The target was a bacterial protein containing a Rieske 2Fe-2S domain. Its site combined largely hydrophobic strands with polar loops and a helical glutamate.

Target: MPEEYIEVCPTEEIPDGERAVFGILNRWVAIFNVGGQYYAIEDMCTHDGNILTEDRDGNPIPLQDETVIQCPRHGACFDITTGKFLSGPAGTVDVPFFGVRVQDNMIEVTLKPLNK

Starting antibody Fv: VH: EVQLVQSGAEVKKPGSSVKVSCKASGYKFSSYYISWVRQAPGQGLEWMGEIYAGVNDIYYAQKFQGRVTITADESTSTAYMELSSLRSEDTAVYYCARIRVLPPRYFDYWGQGTLVTVSS VL: NFMLTQPHSVSESPGKTVTISCTRSSGSFGSLNFQWYQQRPGSAPTTVIYRNNERPSGVPDRFSGSIDSSSNSASLTISGLKTEDEADYYCQSVDRSLFAIVFGGGTKLTVL

The predicted pose of the binder on its target:
């Protein structure tokens, strides 16, 4: 069941360079549009379990070099195109990385992590 | 035009159950959450739980866990809320409301409300 | 769950400005993300502010929202008050750890 693709939104809802965050199937999922390609990760810093994609005021965290997000609290860095942990505090691991596809202008995700 | 139309008012005895319906129209039912929010007379809004019918994703407020059952029927585009073991303090207007899956997440359409009166 | 605390009532004269506060209890998980709803007597609520400071289509720009991270709070501001603004106002946020929606206790606005 979680490995099935779930319709989320039309492609128009996440323009190039933008993201959207969804609470679905007991996960908070961030979907990024990077140059017309969509990537989905769990919106959770694996160091402390808090929000990865927004600062304390709810402002989106800008991507570094178009693909890297830095956790706003302790500086853990992740590649949003793979979910890989790049640098940061000891004990930090990769974030769950989900499959994304486009079908008939609808963005769809599967919530079985591809990187586990 | 998006509409949420709820079943009519009910009078119930303590210890019984009530099932309120919320028929949706004007949008793709399986692409939105339907939440249930109640309001006792003179009181504030209280979230009870929600369902995403597309994959049967259901959440309950802790206060109602074990007493509330939220379901949906995609073929009729209807959501249901059943509250069991009714008490007089369950007397309230019960609303269904649509919440977007995509941001921004807020209740963009509300049903008209269903008064449930629990009297001994 | 965290709690959202609002004043029970506020009042102000037509043409003036009122601010309604909403304070989130300490230790909350997640960023500040607040919605505001207006409820007139006998009616279902309607959204006036989402994502802290954004207005749905059709909501006049005299409704505005703000947040203050140092006090863990949000505010709804209504300028140029009209008698039709007399209503109950609720703030709302999400407890991400519980996937739960949380409402404030509500504020009755009286326009004198």
């Amino acid at each position: 069941m979680p490995e099935e693709y779930i319709e989320v939104c039309p492609t128009e809802e996440i323009p190039d360079g933008e993201r959207a965050v969804f609470g679905i199937l007991n996960r908070w999922v961030a979907i990024f549009n990077v140059g017309g390609q969509y990537y989905a990760i769990e919106d959770m810093c694996t160091h402390d379990g808090n929000i990865l994609t927004e600062d304390r005021d709810g402002n989106p965290i800008p991507l570094q070099d178009e693909t890297v997000i830095q956790c706003p609290r302790h500086g853990a860095c992740f590649d949003i195109t793979t979910g890989k942990f790049l640098s940061g505090p000891a004990g930090t691991v990769d974030v769950p990385f989900f499959g994304v596809r486009v079908q008939d202008n609808m963005i769809e995700v599967t919530l079985k992590p591809l990187n586990k | 035009e998006v509409q949420l139309v709820q079943s009519g008012a009910e009078v119930k005895k303590p210890g019984s159950s009530v099932k309120v319906s919320c028929k949706a129209s004007g949008y793709k039912f399986s692409s939105y959450y339907i939440s249930w929010v109640r309001q006792a007379p003179g009181q504030g809004l209280e979230w009870m739980g929600e369902i995403y019918a597309g994959v049967n994703d259901i959440y309950y407020a802790q206060k109602f866990q074990g007493r509330v059952t939220i379901t949906a029927d995609e073929s009729t585009s209807t959501a249901y809320m059943e509250l069991s073991s009714l008490r007089s303090e369950d007397t309230a207007v019960y609303y269904c409301a649509r919440i977007r899956v995509l941001p921004p997440r807020y209740f963009d359409y509300w049903g008209q409300g269903t008064l449930v009166t629990v009297s001994s | 769950n965290f709690m959202l605390t609002q004043p029970h009532s506020v009042s102000e004269s037509p043409g003036k400005t009122v601010t309604i506060s909403c304070t989130r209890s300490s230790g909350s998980f997640g960023s500040l993300n607040f919605q505001w709803y207006q409820q007139r007597p006998g009616s279902a609520p309607t959204t006036v502010i989402y994502r802290n400071n954004e207005r749905p289509s059709g909501v006049p720009d005299r409704f505005s929202g703000s947040i203050d991270s140092s006090s863990n709070s949000a505010s709804l501001t209504i300028s140029g008050l009209k008698t039709e603004d007399e209503a109950d106002y609720y703030c709302q946020s999400v407890d991400r750890s519980l996937f739960a929606i949380v409402f404030g206790g509500g504020t009755k606005l009286t326009v004198l």

All structures and binding outcomes here were predicted, not measured. Numbering is sequential along each chain; antibody residues are marked VH or VL, and unmarked residues are the target's. Each design was built on and compared with the best so far, called the reference.

## Design 1: VH 52 and 100, VL 29

Threonine went in place of both VH Tyr52, which touched Ile24 and hydrogen-bonded to the Glu7 backbone, and VH Arg100, which paired with Glu13. Isoleucine went in place of VL Phe29, which grazed Gly49 and Asn50. Predicted affinity fell sharply. No reliable pose emerged, so lost polar contacts were only a possible cause.

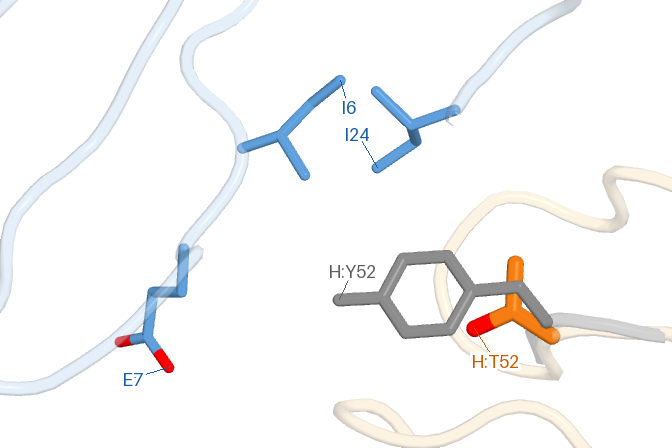
Threonine (orange) in place of VH Tyr52 (gray), overlaid on the earlier pose, near target Ile6, Glu7 and Ile24 (blue). These views use one predicted model apiece and draw its polar contacts as dashes; a bond that most other predictions lack is treated as absent in the text.

## Design 2: VH 52, VL 28

This design had phenylalanine in place of VH Tyr52, removing the hydroxyl near Glu7, and aspartate in place of VL Ser28, which had no steady partner. Predicted affinity rose, making this the reference. The ring still lay against Ile24, and the aspartate formed a salt bridge with Arg56, which also bonded to VL Asn72. These gains may have outweighed losing the Glu7 hydrogen bond and the Glu13 salt bridge.

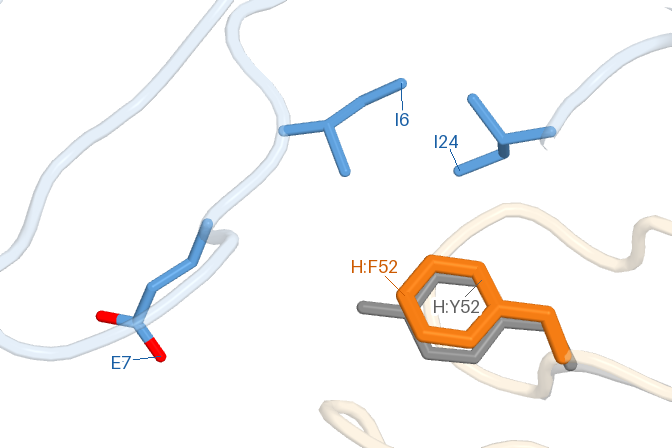
Phenylalanine in place of VH Tyr52, near Ile6, Glu7 and Ile24.

## Design 3: VH 33

Phenylalanine went in place of VH Tyr33, which hydrogen-bonded to the Gly23 backbone. Predicted affinity held level, and the reference stayed. The ring only brushed Gly23, but VH Arg100 regained Glu13, perhaps compensating.

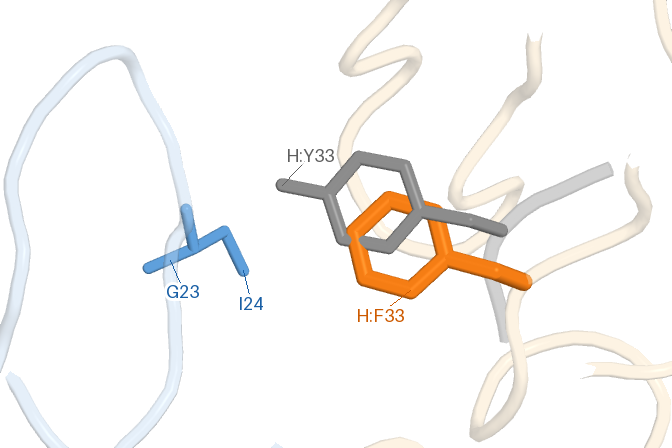
Phenylalanine in place of VH Tyr33, near Gly23 and Ile24.

## Design 4: VH 103

In CDR-H3, leucine went in place of VH Pro103, which rested on Ala20. With a rise in predicted affinity, this became the reference. Leucine packed against Val21 and Trp28 and made a backbone hydrogen bond with Val21. VH Val101 bonded likewise with Gly23, and the Glu13 salt bridge returned. Unlike proline, leucine has a backbone NH, which probably helped the loop pair with the target strand.

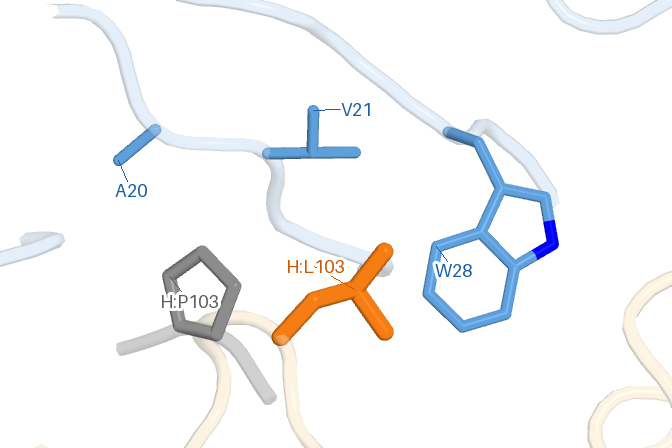
Leucine in place of VH Pro103, near Ala20, Val21 and Trp28.

## Design 5: VH 54

The edit was arginine in place of VH Gly54, a CDR-H2 residue without lasting contacts. Predicted affinity barely moved, and the edit was dropped. Arginine reached Glu4, but salt bridges exposed to water often add little.

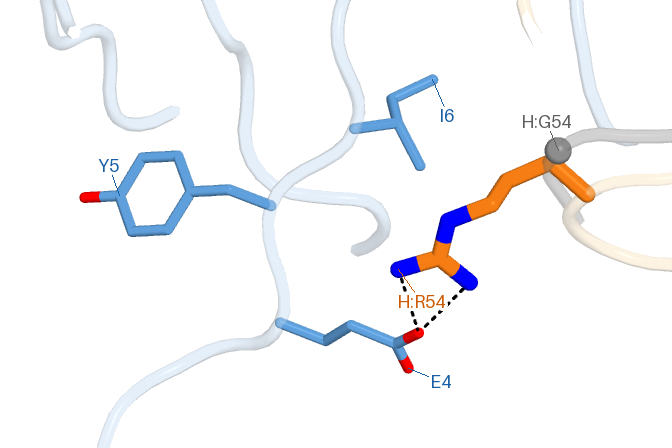
Arginine in place of VH Gly54, near Glu4, Tyr5 and Ile6.

## Design 6: VH 28

Threonine went in place of VH Lys28, the CDR-H1 salt-bridge partner of Glu7. Predicted affinity was about the same, so lysine stayed. Threonine made no steady contact and the VH Val101 bond to Gly23 lapsed, suggesting that neither lost interaction was essential.

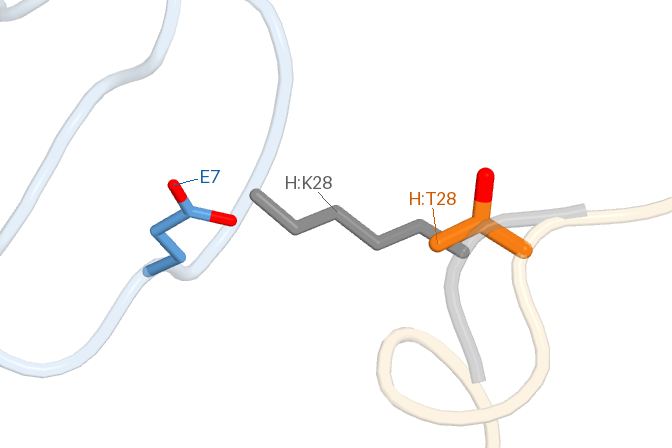
Threonine in place of VH Lys28, near Glu7.

## Design 7: VH 102, VL 27

Isoleucine went in place of VH Leu102, which touched Cys9, Glu13 and Ala20, and tyrosine in place of the unengaged VL Gly27. Predicted affinity held steady, and neither was kept. Isoleucine retained the same partners, as suited a similar hydrophobe. Tyrosine met Arg56, possibly offsetting loss of the VH Val101 backbone bond.

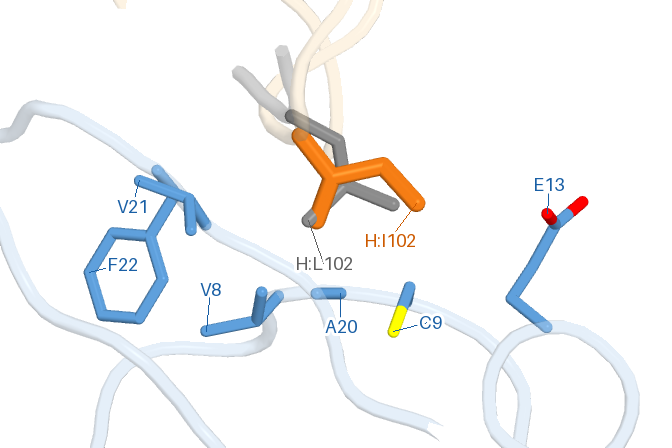
Isoleucine in place of VH Leu102, near Cys9, Glu13 and Ala20.

## Design 8: VH 28, 57 and 102

This design put isoleucine in place of VH Lys28 (paired with Glu7), glutamate in place of VH Asp57 (against Ile24 and Leu25), and serine in place of VH Leu102 (against Cys9, Glu13 and Ala20). A steep fall in predicted affinity left the reference standing. Isoleucine traded Glu7 for Met106, glutamate kept its partners, and serine touched only Ala20 and Phe22. VH Val55 also lost Leu25, and VH Val101 its backbone bond. Reduced hydrophobic packing was a plausible cause, though no edit was isolated.

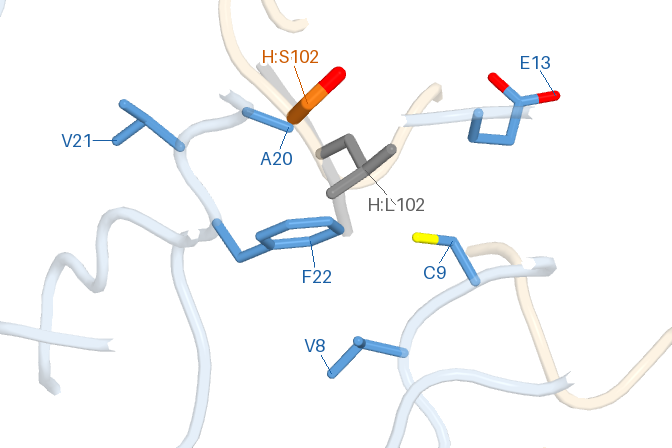
Serine in place of VH Leu102, near Cys9, Glu13, Ala20 and Phe22.

## Design 9: VH 55, VL 96

Tryptophan went in place of VH Val55, which touched Ile6 and Leu25, and isoleucine in place of VL Arg96, which lay against Trp28 and Ile51 and paired with Asp43. Predicted affinity fell far, and both were discarded. Tryptophan contacted Glu4, Ile6 and Ile24, while isoleucine kept only Trp28. The lost salt bridge, the added bulk or both could have been responsible.

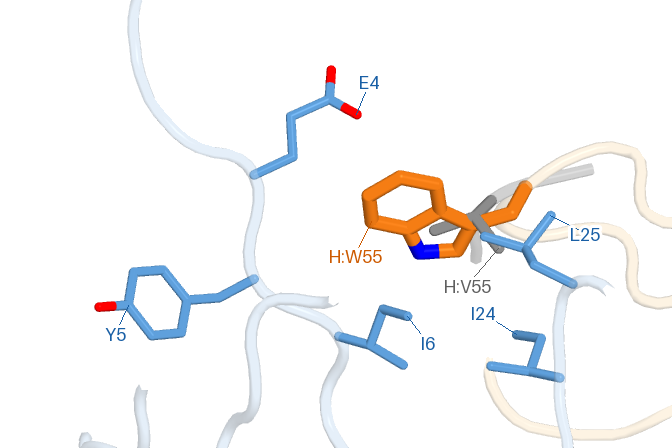
Tryptophan in place of VH Val55, near Glu4, Ile6, Ile24 and Leu25.

## Design 10: VH 33 and 103, VL 29

The edits were phenylalanine in place of VH Tyr33 (bonded to Gly23), proline in place of VH Leu103 (on Val21 and Trp28), and leucine in place of VL Phe29 (no steady contact). Predicted affinity fell far below the reference. Phenylalanine only skimmed Gly23 and proline Val21, leucine found no partner, and both CDR-H3 backbone bonds vanished. Designs 3 and 4 pointed to proline as the likeliest cause.

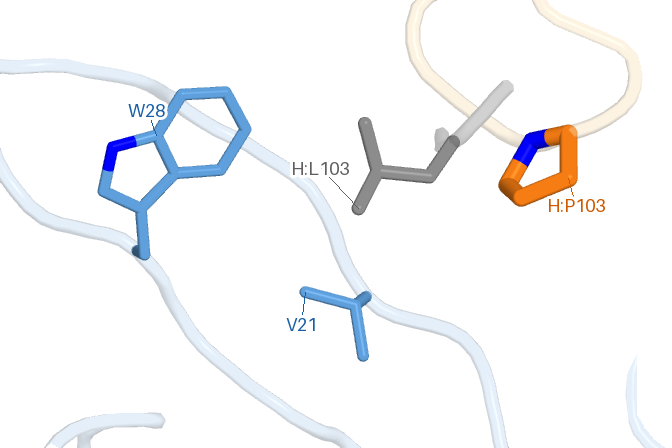
Proline in place of VH Leu103, near Val21 and Trp28.

## Design 11: VH 33, 55 and 57

Methionine went in place of VH Tyr33 (bonded to Gly23), leucine in place of VH Val55 (on Ile6 and Leu25), and arginine in place of VH Asp57 (bonded to Leu25). Predicted affinity fell, and none was retained. Methionine made only glancing contact, leucine added Leu111, and arginine bonded to Asn26. Although CDR-H3 also gained contacts, the original hydrogen bonds from VH 33 and 57 disappeared, as did that of VH Tyr59 to Asn26, perhaps at greater cost.

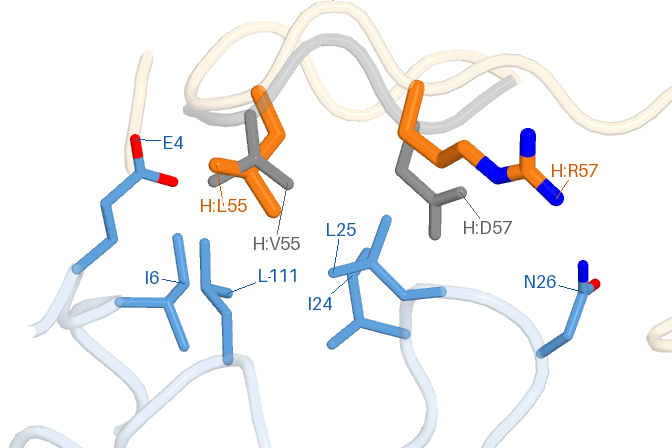
Leucine in place of VH Val55 and arginine in place of VH Asp57, near Ile6, Leu25, Asn26 and Leu111.

## Design 12: VH 103

Methionine went in place of VH Leu103, which lay on Val21 and Trp28. Little changed in predicted affinity, and leucine stayed. Methionine preserved the packing and the Val21 backbone bond, though the VH Val101 bond lapsed. Either hydrophobic residue apparently served.

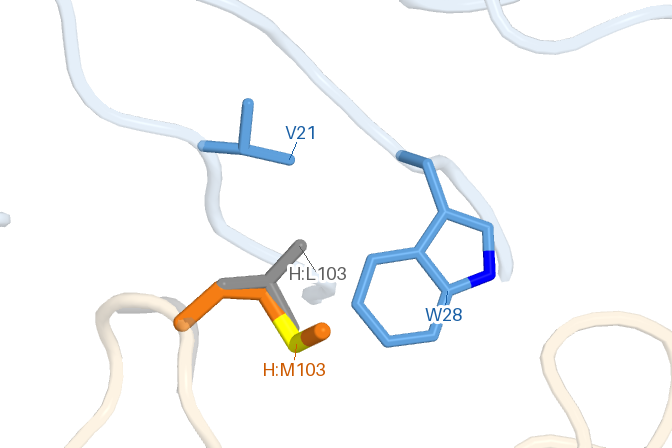
Methionine in place of VH Leu103, near Val21 and Trp28.

## Design 13: VH 33 and 105, VL 29

This design had phenylalanine in place of VH Tyr33 (bonded to Gly23), lysine in place of VH Arg105 (grazing Gly23 and Trp28), and tyrosine in place of VL Phe29 (no steady contact). Predicted affinity rose, and all three entered the reference. Phenylalanine now packed against Ile24, lysine brushed Trp28, tyrosine remained unengaged, and the VH Val101 bond was lost. Since phenylalanine alone had been neutral on an earlier reference, the contacts did not fully explain the gain.

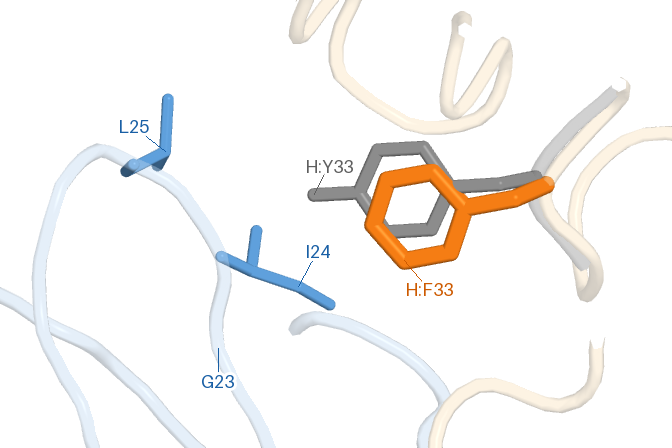
Phenylalanine in place of VH Tyr33, near Gly23, Ile24 and Leu25.

## Design 14: VH 59

Glutamine went in place of VH Tyr59, which hydrogen-bonded to the backbone of Leu25 and Asn26. Predicted affinity was essentially unchanged, and tyrosine stayed. Glutamine bonded to Asn26, perhaps an adequate substitute, although VL Ser31 lost its packing with Arg56 and VL Phe99 with Gly23.

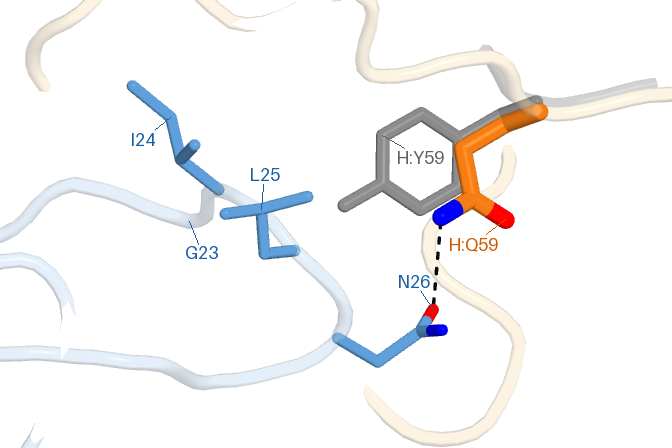
Glutamine in place of VH Tyr59, near Leu25 and Asn26.

## What the predictions favored

Design 13 was the best, with predicted affinity far above the start. It carried VH Phe33, VH Phe52, VH Leu103, VH Lys105, VL Asp28 and VL Tyr29.

Final Fv: VH: EVQLVQSGAEVKKPGSSVKVSCKASGYKFSSYFISWVRQAPGQGLEWMGEIFAGVNDIYYAQKFQGRVTITADESTSTAYMELSSLRSEDTAVYYCARIRVLLPKYFDYWGQGTLVTVSS VL: NFMLTQPHSVSESPGKTVTISCTRSSGDYGSLNFQWYQQRPGSAPTTVIYRNNERPSGVPDRFSGSIDSSSNSASLTISGLKTEDEADYYCQSVDRSLFAIVFGGGTKLTVL

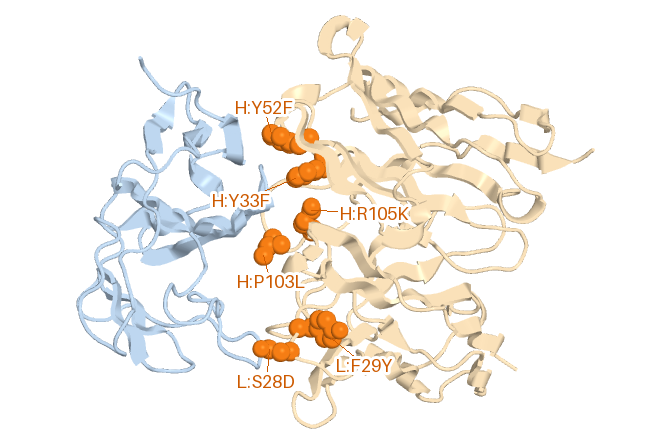
The final complex, with the target pale blue, the binder pale orange and the changed side chains as orange spheres.

The predictions most clearly favored leucine or methionine at VH 103, covering Val21 and Trp28 with a backbone free to hydrogen-bond. The stronger designs also had leucine or isoleucine at VH 102, aromatic rings at VH 33 and 52 against Ile24, and valine at VH 55. Around this hydrophobic center, they kept VH Asp57 at the Leu25 backbone, VL Arg96 opposite Asp43, and VL Asp28 near a target arginine (first Arg56, finally Arg73). VH 28, 54 and 59 tolerated their single edits.

Proline at VH 103 was the clearest thing to avoid. Threonine at VH 52 and 100, serine at VH 102, larger residues at VH 55, arginine at VH 57 and isoleucine at VL 96 also accompanied falls in predicted affinity, but were only tested alongside other edits.